# Side Chains at the Interface of a PemK/MazF-Family Toxin and a Designed Minibinder

The target is a type II toxin-antitoxin system PemK/MazF family toxin from Campylobacterales; the sequence shown may be only one domain of it.

Target sequence: MVGDIYYINMPYSDFTKSKGRPVLVFQSISKDDFLILPLTSNLSREGIKITTEDIADGSLKKDSVIIVPKLTAVDSSLIKGSKFIASLKEKSFLHVKKTLCEKLEC

Starting minibinder sequence, 88 residues: GPAEEAEARDRRVARRLLRVTPRLLRRRRLELARARVTNPRTGRVYTVVAVLLGDRVVARAMFDARGRLHPSPSLPASSFPEIVNYPQ

The predicted pose of the binder on its target:
């Protein structure tokens, strides 16, 4: 779960629509709550570029950017009801953690 | 009181979002902010707590009236008029 990429539905700002979007499960906040980071295939977006070289299991159709530091808290039921896409390699996930901490100075 | 209870909840959420204390929030120029948002389709009202870094929303959590998390829409920093800084 943590370090894995899932397809979840996220609402638009006006709540009238939602869109499926790949997200990285970044950190457990509690037993039932998680922090996630969105992915985009827009490679010009600020963030961490990932490719198939960063994938340990599953598959990623397109090179993507993990948008840091845009954290969102969600309930685990959203993740458990969603489709698994891929797992990051340990080194790649560690790089995400380090980059996020540098941006937030944690 | 109600204001003290809301502050305690917001502090708890901030700790969970970034694992930060009120002292760290001030030192790192992070602000904790709160907004009330309404789903215009259903009329449901939610509370969104966000961590801001200047004009950027770097973390957010959306709660219903019972305190359950829902996936929050992307909201700009201007959506958060209420800054809930905590004294040292």
């Amino acid at each position: 779960m943590v370090g894995d990429i899932y397809y979840i539905n996220m609402p638009y700002s006006d709540f009238t629509k939602s869109k499926g979007r790949p997200v990285l499960v970044f950190q457990s906040i509690s037993k039932d709550d998680f922090l996630i980071l969105p992915l985009t295939s827009n490679l010009s977006r600020e963030g961490i570029k990932i490719t198939t070289e960063d994938i340990a299991d599953g598959s990623l159709k397109k090179d993507s950017v993990i948008i840091v530091p845009k954290l969102t808290a969600v309930d685990s039921s959203l993740i458990k009801g969603s489709k698994f896409i891929a797992s990051l390699k340990e080194k790649s996930f560690l790089h995400v953690k380090k980059t996020l901490c540098e941006k937030l100075e944690c | 009181g109600p204001a003290e209870e809301a502050e305690a909840r917001d502090r708890r959420v901030a700790r969970r979002l970034l694992r930060v204390t009120p002292r760290l929030l001030r030192r790192r120029r992070l602000e904790l902010a709160r907004a009330r948002v309404t789903n215009p389709r259903t009329g449901r009202v939610y509370t969104v707590v966000a961590v801001l870094l200047g004009d950027r929303v770097v973390a957010r959590a959306m709660f219903d009236a019972r305190g359950r998390l829902h996936p929050s829409p992307s909201l700009p920093a201007s959506s958060f008029p209420e800054i809930v800084n905590y004294p040292q």

No measured affinities support anything said here about binding: the structures and the outcomes alike are computed predictions.

## Strand 2, the C-terminal tail and the end of helix 1

Step 1 applies p.Leu53Lys + p.Asn85Arg to the starting design, which is the first parent sequence (the best design so far, against which each step is compared). Binder Leu53 sits on strand 2 and only grazes the target's Lys103. Binder Asn85, in the C-terminal tail, has no lasting contact with the target. The pair underperforms the parent sequence in silico by a wide margin, so the parent stays. The model finds no reliable placement for this variant, which leaves no new contacts to read. One plausible factor is charge: a lysine at position 53 puts a second positive group near the target's Lys103. The two swaps are not separated here.

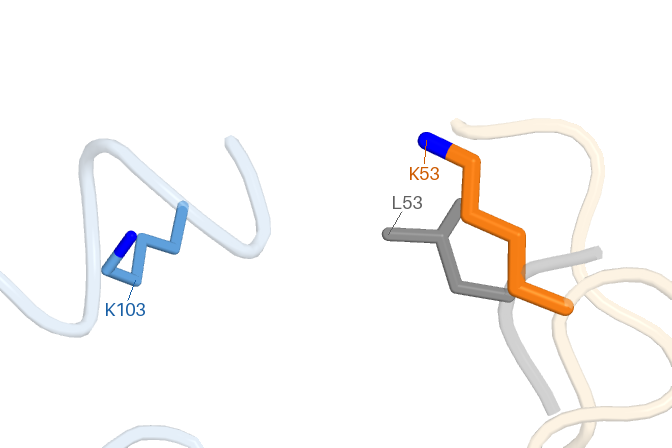
Close-up of p.Leu53Lys laid onto the earlier design's pose, with the old side chain in gray, the new one in orange and target Lys103 in blue. The close-ups each come from a single predicted structure, whose polar contacts are dashed; the text goes by what most predictions agree on, which may be fewer bonds.

Step 2 applies p.Arg28Asn to the same parent sequence. Binder Arg28 lies in the loop that follows helix 1 and makes no steady contact with the target. The swap is predicted to destabilize the complex strongly, and it is not kept. Again the model gives no trustworthy pose. The parent's contacts do not explain so large a drop. The swap does remove a positive charge, which may matter in a way the contacts do not show.

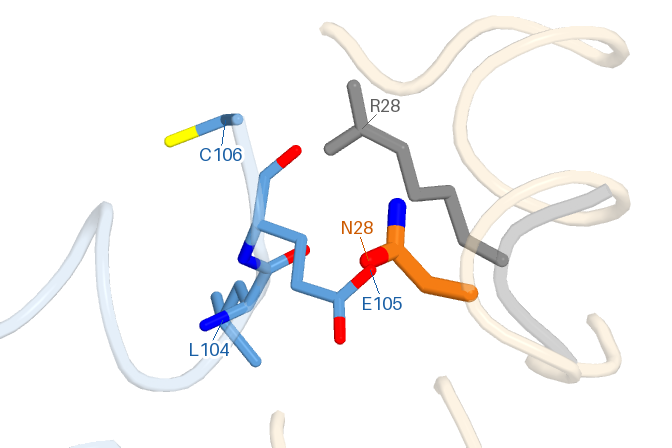
Close-up of p.Arg28Asn laid onto the earlier design's pose, with target residues Leu104, Glu105 and Cys106.

Step 3 applies p.Pro22Arg + p.Leu53Lys, still to the starting design. Binder Pro22 is on helix 1 and touches nothing on the target, while Leu53 has the same light contact with target Lys103 as before. The combination is computed to be highly unfavorable, and the parent sequence is unchanged. No dependable pose emerges. The lysine at position 53 is a reasonable suspect, for the same reason of charge, but this step cannot show which swap does the harm.

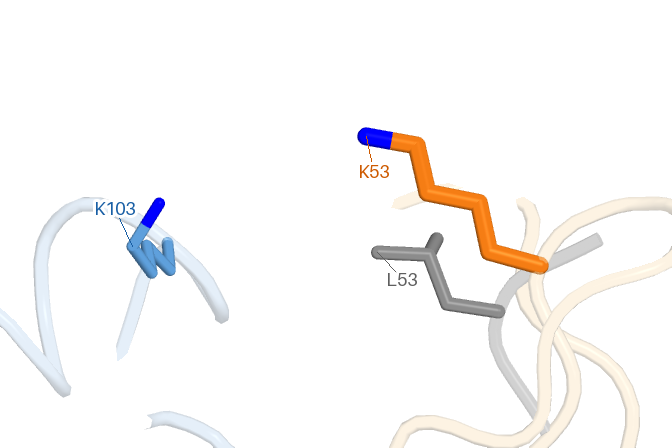
Close-up of p.Leu53Lys laid onto the earlier design's pose, with target Lys103.

## Helix 1 and the loop after strand 1

Step 4 applies p.Asp10Ile + p.Arg41Asp. Binder Asp10 is near the start of helix 1 and binder Arg41 is in the loop after strand 1; neither has a steady partner on the target. This pair outperforms the starting design in silico by a wide margin and becomes the new parent sequence. Ile10 still touches nothing on the target, but Asp41 now rests against target Thr16. Elsewhere, binder Arg9 gains a salt bridge with target Asp33, while binder Arg60 loses its hydrogen bond and side-chain contact with target Thr72. Removing the acidic Asp10 may leave the neighboring Arg9 freer to pair with the target's acid. How much each swap contributes is unknown.

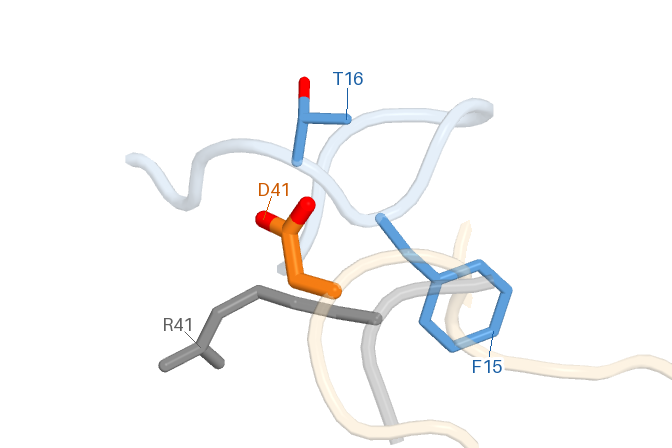
Close-up of p.Arg41Asp, with target residues Phe15 and Thr16.

Step 5 applies p.Leu53Lys alone to the new parent sequence. Here binder Leu53 makes slight contact with target Leu104. Predicted binding is sharply reduced, and the swap is dropped. This time there is a pose to examine, and in it Lys53 forms a salt bridge with target Glu105. Binder Arg60 also regains contact with target Thr72. Against that, binder Val58 loses its contact with target Pro69 and its backbone-to-backbone hydrogen bond with target Leu71. The new ion pair apparently does not repay the cost of replacing a greasy side chain with a charged one and disturbing strand 3.

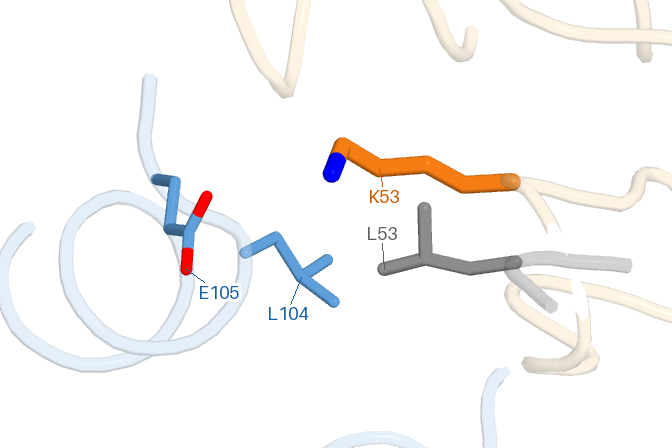
Close-up of p.Leu53Lys, with target residues Leu104 and Glu105.

Step 6 applies p.Val13Trp. Binder Val13, on helix 1, lightly touches target Ile29 and Asp33. The swap underperforms the parent sequence in silico, and by a great deal, so it is not carried forward. Yet Trp13 makes fuller contact than valine did, reaching target Ile29, Asp33 and Ala73, and binder Arg28 comes to lie against target Glu105. The contact list therefore does not account for the result. Tryptophan is much larger than valine, and its bulk may carry a cost that the contacts do not reveal.

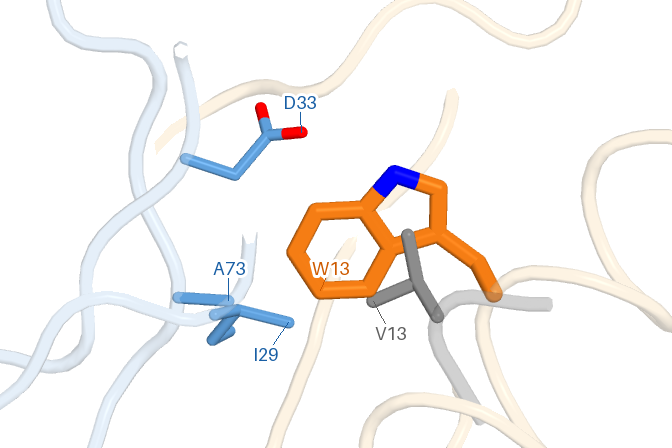
Close-up of p.Val13Trp, with target residues Ile29, Asp33 and Ala73.

Step 7 applies p.Leu17Gln + p.Arg23Met, both on helix 1. Binder Leu17 has light contact with target Ile29 and Leu35, whereas binder Arg23 has no steady contact. The pair is predicted to destabilize the complex severely, and the parent sequence stands. The model does not settle on a reliable pose. A likely contributor is polarity, since glutamine is a poorer match than leucine for the greasy Ile29 and Leu35. The part played by the methionine remains open.

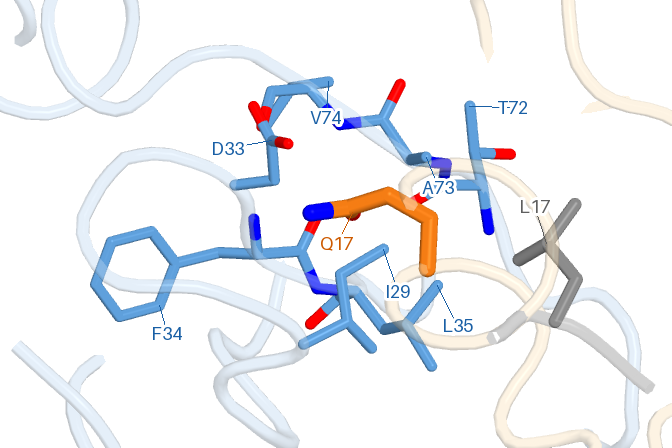
Close-up of p.Leu17Gln laid onto the earlier design's pose, with nearby target residues including Ile29, Asp33 and Leu35.

## Helix 1 and the proline-rich loop

Step 8 applies p.Leu24His + p.Pro73Tyr. In this parent sequence, binder Leu24 on helix 1 has no steady contact. Binder Pro73, in the loop after strand 3, lies against target Pro11, Ser13 and Phe15. The combination is computed to be strongly unfavorable and goes no further. His24 finds no partner, while Tyr73 keeps all three of the proline's contacts and adds target Tyr12. Binder Val20 and Pro22 also gain contacts, with target Leu35 and Cys106 respectively. The salt bridge between binder Arg9 and target Asp33 disappears, and losing that pairing of opposite charges may be part of the reason.

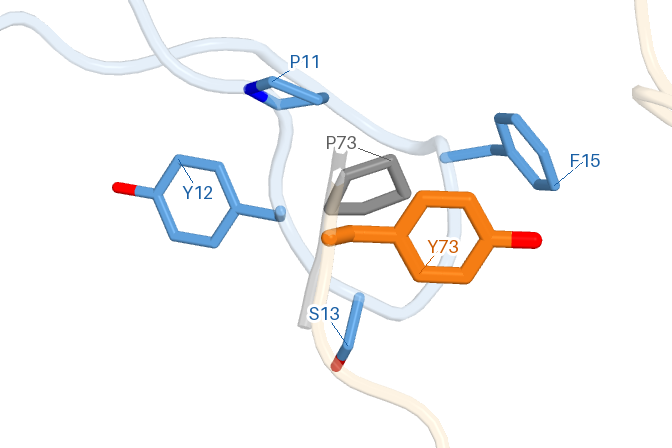
Close-up of p.Pro73Tyr, with target residues Pro11, Tyr12, Ser13 and Phe15.

Step 9 applies p.Pro22Arg by itself. Binder Pro22 has no steady contact with the target. The swap is predicted to stabilize the complex, a plain gain over the parent sequence, and the design carrying it takes over as parent. Arg22 touches nothing on the target either, so any benefit must be indirect. Binder Val20 gains contact with target Gln27, and binder Arg60 recovers its hydrogen bond to target Thr72. Proline generally fits poorly within a helix, so arginine may simply suit this stretch better.

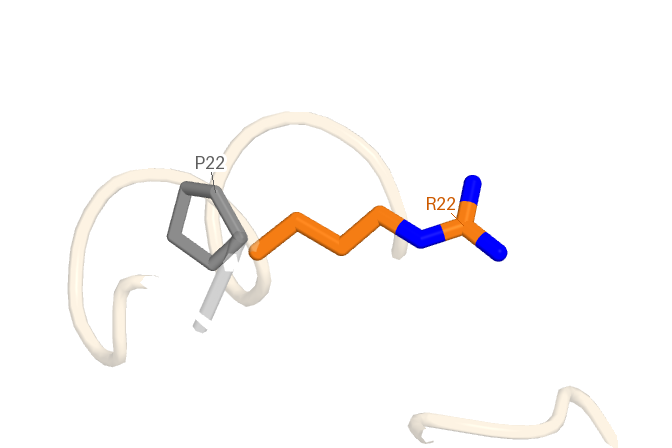
Close-up of p.Pro22Arg, where no target residue is close enough to be drawn.

## Strand 3 and its flanking loops

Step 10 applies p.Glu31Arg + p.Arg60Gln. Binder Glu31, on strand 1, has no steady contact. Binder Arg60, on strand 3, shares backbone hydrogen bonds with target Leu71 and Ala73 and also hydrogen-bonds to target Thr72. Predicted binding is essentially unchanged, and the parent sequence is retained. Arg31 remains without a contact. Gln60 keeps both backbone pairings, gives up the bond to Thr72 and rests on target Lys70. Binder Val57 also meets Lys70, and the backbone of binder Leu75 hydrogen-bonds to it, while binder Arg27 loses contact with target Glu105. These gains and losses seem to balance.

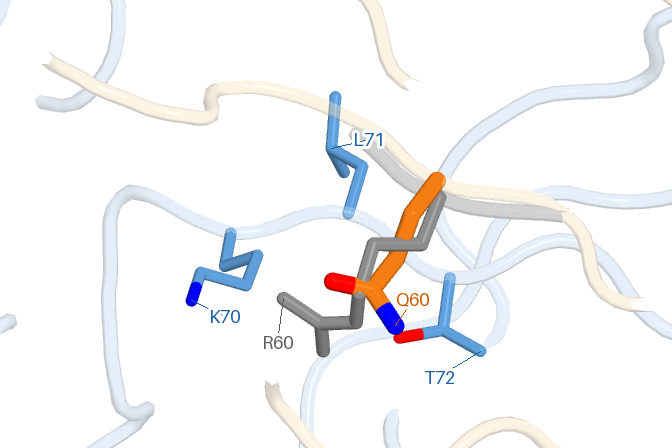
Close-up of p.Arg60Gln, with target residues Lys70, Leu71 and Thr72.

Step 11 applies p.Leu69Val. Binder Leu69, in the loop after strand 3, contacts target Asp33, Ala73 and Val74. In silico the swap performs about as well as the parent sequence, which is kept. Val69 still covers Ala73 and Val74 but no longer meets Asp33, and binder Val20 loses contact with target Ile29. Valine is smaller than leucine but equally nonpolar, which probably explains why so little changes.

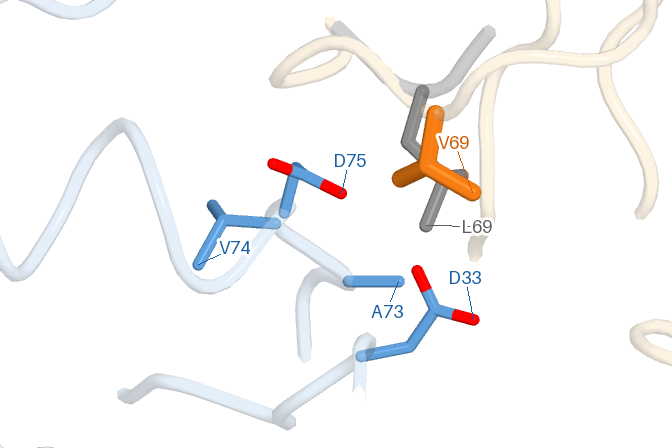
Close-up of p.Leu69Val, with target residues Asp33, Ala73, Val74 and Asp75.

Step 12 applies p.Pro71Arg + p.Pro73Ala, both in that same loop. Binder Pro71 contacts target Met10, Val74 and Leu78; binder Pro73 contacts target Pro11, Ser13 and Phe15. The pair is computed to be unfavorable and is set aside. Arg71 touches only target Pro11, and Ala73 only target Ser13. Binder Arg27 also loses target Glu105. A charged side chain and a very small one probably cover this largely nonpolar surface less well than two prolines, though the swaps are not tested apart.

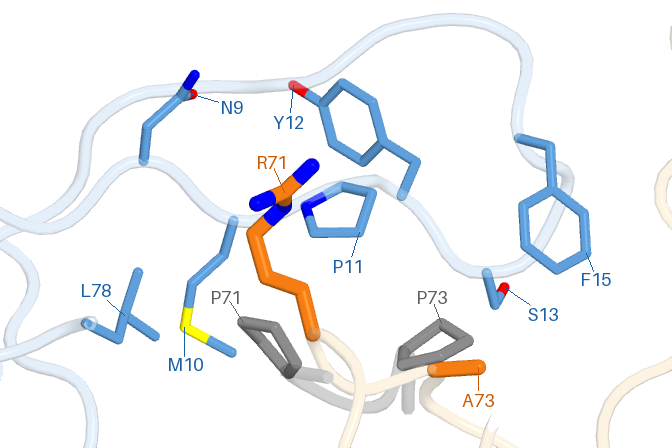
Close-up of p.Pro71Arg and p.Pro73Ala, with nearby target residues including Met10, Pro11, Ser13, Phe15 and Leu78.

Step 13 applies p.Asn39Val + p.Val57Thr. Binder Asn39, on strand 1, lies against target Phe15, and binder Val57, on strand 3, slightly touches target Pro69. Predicted binding stays level with the parent sequence, which remains in place. Val39 still meets Phe15, and Thr57 still grazes Pro69. With both contacts preserved and side chains of modest size throughout, a flat result is unsurprising.

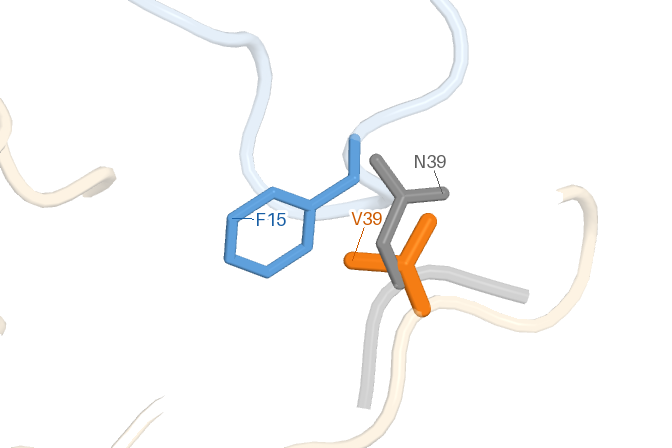
Close-up of p.Asn39Val, with target Phe15.

## Helix 1, strand 1 and the loops once more

Step 14 applies p.Leu24Tyr + p.Pro71Ala. In the current parent sequence, binder Leu24 does reach the target, touching Phe26 and Gln27, and binder Pro71 contacts target Met10, Val74 and Leu78. The pair is predicted to destabilize the complex, and it is not adopted. Tyr24 meets target Phe26 and Leu100 and hydrogen-bonds to Gln27, but Ala71 keeps only Met10. Binder Val20, Arg60 and Leu69 gain contacts with target Leu35, Thr72 and Asp75. In exchange, binder Arg16 loses target Ser30, and the side chain of binder Arg27 loses its hydrogen bonds to the backbone of target Leu104 and Glu105. Those lost polar bonds, together with alanine's smaller size, may outweigh the gains; which swap is responsible is unresolved.

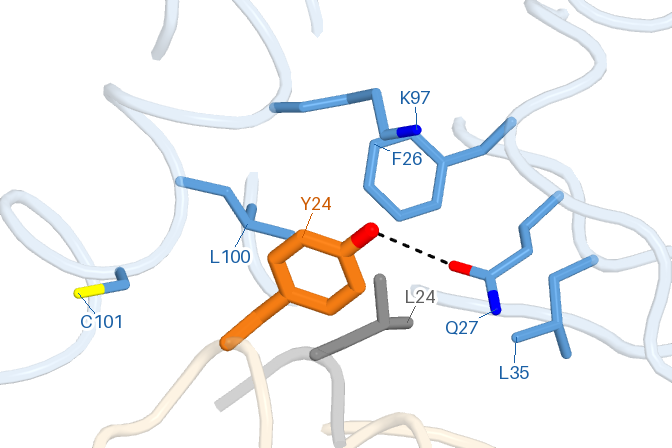
Close-up of p.Leu24Tyr, with nearby target residues including Phe26, Gln27 and Leu100.

Step 15 applies p.Ser74Thr. Binder Ser74, in the loop after strand 3, hydrogen-bonds to target Lys70. The swap is computed to be neither favorable nor unfavorable to any real degree, so the parent sequence continues. Thr74 keeps the hydrogen bond and adds side-chain contact with the same lysine. Both residues are small and carry a hydroxyl group, so near-equivalence is reasonable.

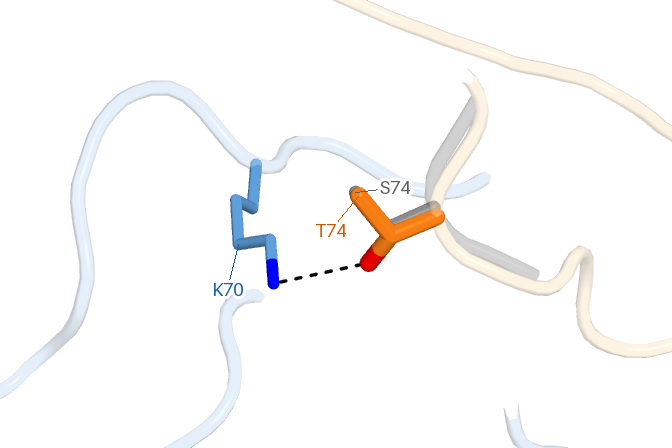
Close-up of p.Ser74Thr, with target Lys70.

Step 16 applies p.Asn39Asp + p.Leu69Met. Binder Asn39 contacts target Phe15, and binder Leu69 contacts target Asp33, Ala73 and Val74. The double swap roughly matches the parent sequence in silico and does not replace it. Asp39 still touches Phe15. Met69 holds Ala73 and Val74 but drops Asp33, and binder Arg27 loses target Glu105. Methionine, like leucine, is nonpolar, which probably helps to preserve the main contacts at position 69.

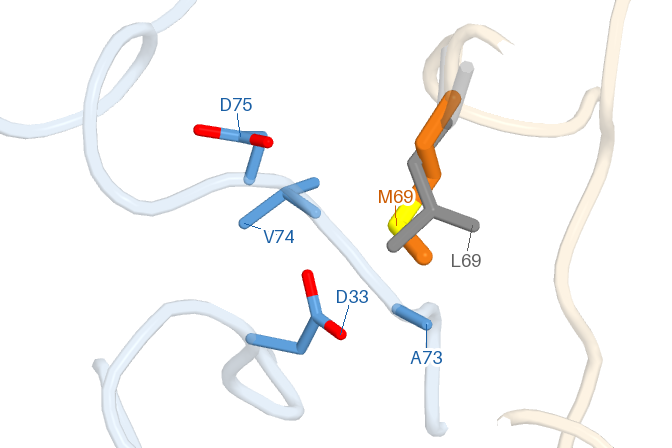
Close-up of p.Leu69Met, with target residues Asp33, Ala73, Val74 and Asp75.

Step 17 applies p.Leu24Lys + p.Pro40Val. Binder Leu24 contacts target Phe26 and Gln27, while binder Pro40, in the loop after strand 1, lightly touches target Asp14, Phe15 and Thr16. Predicted binding is greatly reduced, and the parent sequence holds. Lys24 contacts and hydrogen-bonds to Gln27, but it loses Phe26 and lies close to target Lys97. Val40 has no steady contact, and binder Arg60 loses its hydrogen bond to target Thr72. Repulsion between the two lysines is a likely contributor, though the valine may share the blame.

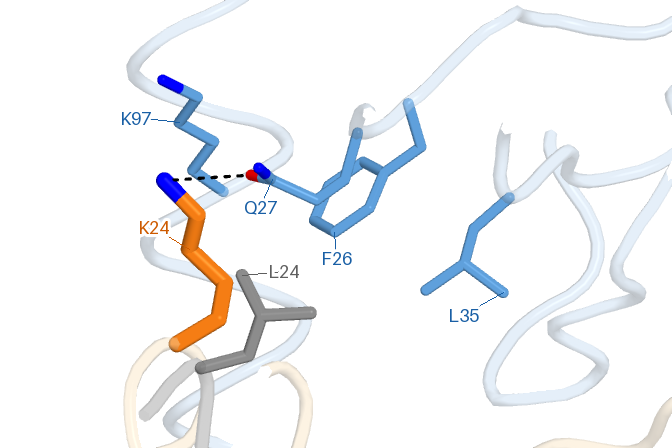
Close-up of p.Leu24Lys, with target residues Phe26, Gln27, Leu35 and Lys97.

## The assembled interface

The best design overall is the one from step 9. It carries p.Asp10Ile + p.Pro22Arg + p.Arg41Asp relative to the start and is predicted to bind far better than the starting design.

Final minibinder sequence: GPAEEAEARIRRVARRLLRVTRRLLRRRRLELARARVTNPDTGRVYTVVAVLLGDRVVARAMFDARGRLHPSPSLPASSFPEIVNYPQ

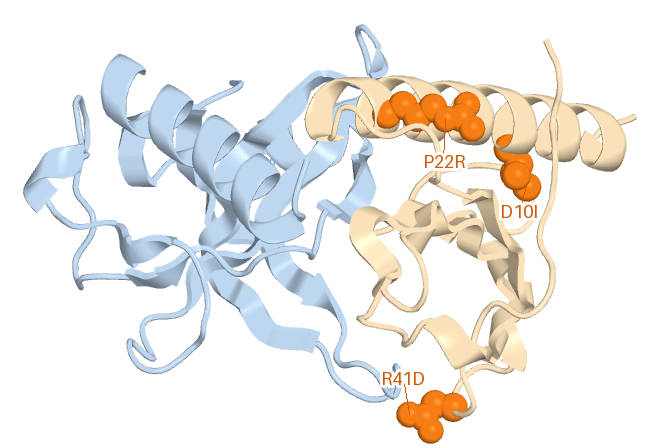
The whole final complex, with the target in pale blue, the binder in pale orange and the side chains that differ from the start as orange spheres.

## What this target wants from a binder

The predictions favor a nonpolar face on helix 1. Binder Leu17, Val20 and Leu24 lie against target Phe26, Gln27, Ile29 and Leu35. Polar or charged replacements at 17 and 24 all accompany poorer predictions, as does tyrosine at 24, but always with a second swap. At position 13, tryptophan alone is strongly disfavored, so extra bulk there is best avoided.

Charge needs careful placement. Binder Arg9 pairs with target Asp33, and the side chain of binder Arg27 bonds to the backbone near the target's C-terminus. Lysine at binder position 53 is disfavored even alone and even with a salt bridge, so leucine is the safer choice. Lysine at 24, near target Lys97, also looks risky. Arg28 is worth keeping, though the contacts do not say why.

On strand 3, the backbone pairing of binder Val58 and Arg60 with target Leu71 and Ala73 is the feature to protect. The side chain at 60 seems more flexible, since glutamine is tolerated there alongside another swap.

In the following loop, position 69 needs a nonpolar side chain: valine does about as well as leucine, and methionine is tolerated in a pair. Position 74 suits a small hydroxyl residue facing target Lys70. Prolines at 71 and 73 are the cautious choice, because every combination that replaces either one is predicted to do worse, although none isolates a single proline. Position 39, against target Phe15, accepts asparagine, valine or aspartate in the combinations tried.

Finally, residues without target contacts still matter. Arginine at 22 is predicted to help on its own, and isoleucine at 10 with aspartate at 41 helps as a pair. More contacts do not guarantee a better prediction, so each swap is best judged by what the whole interface keeps.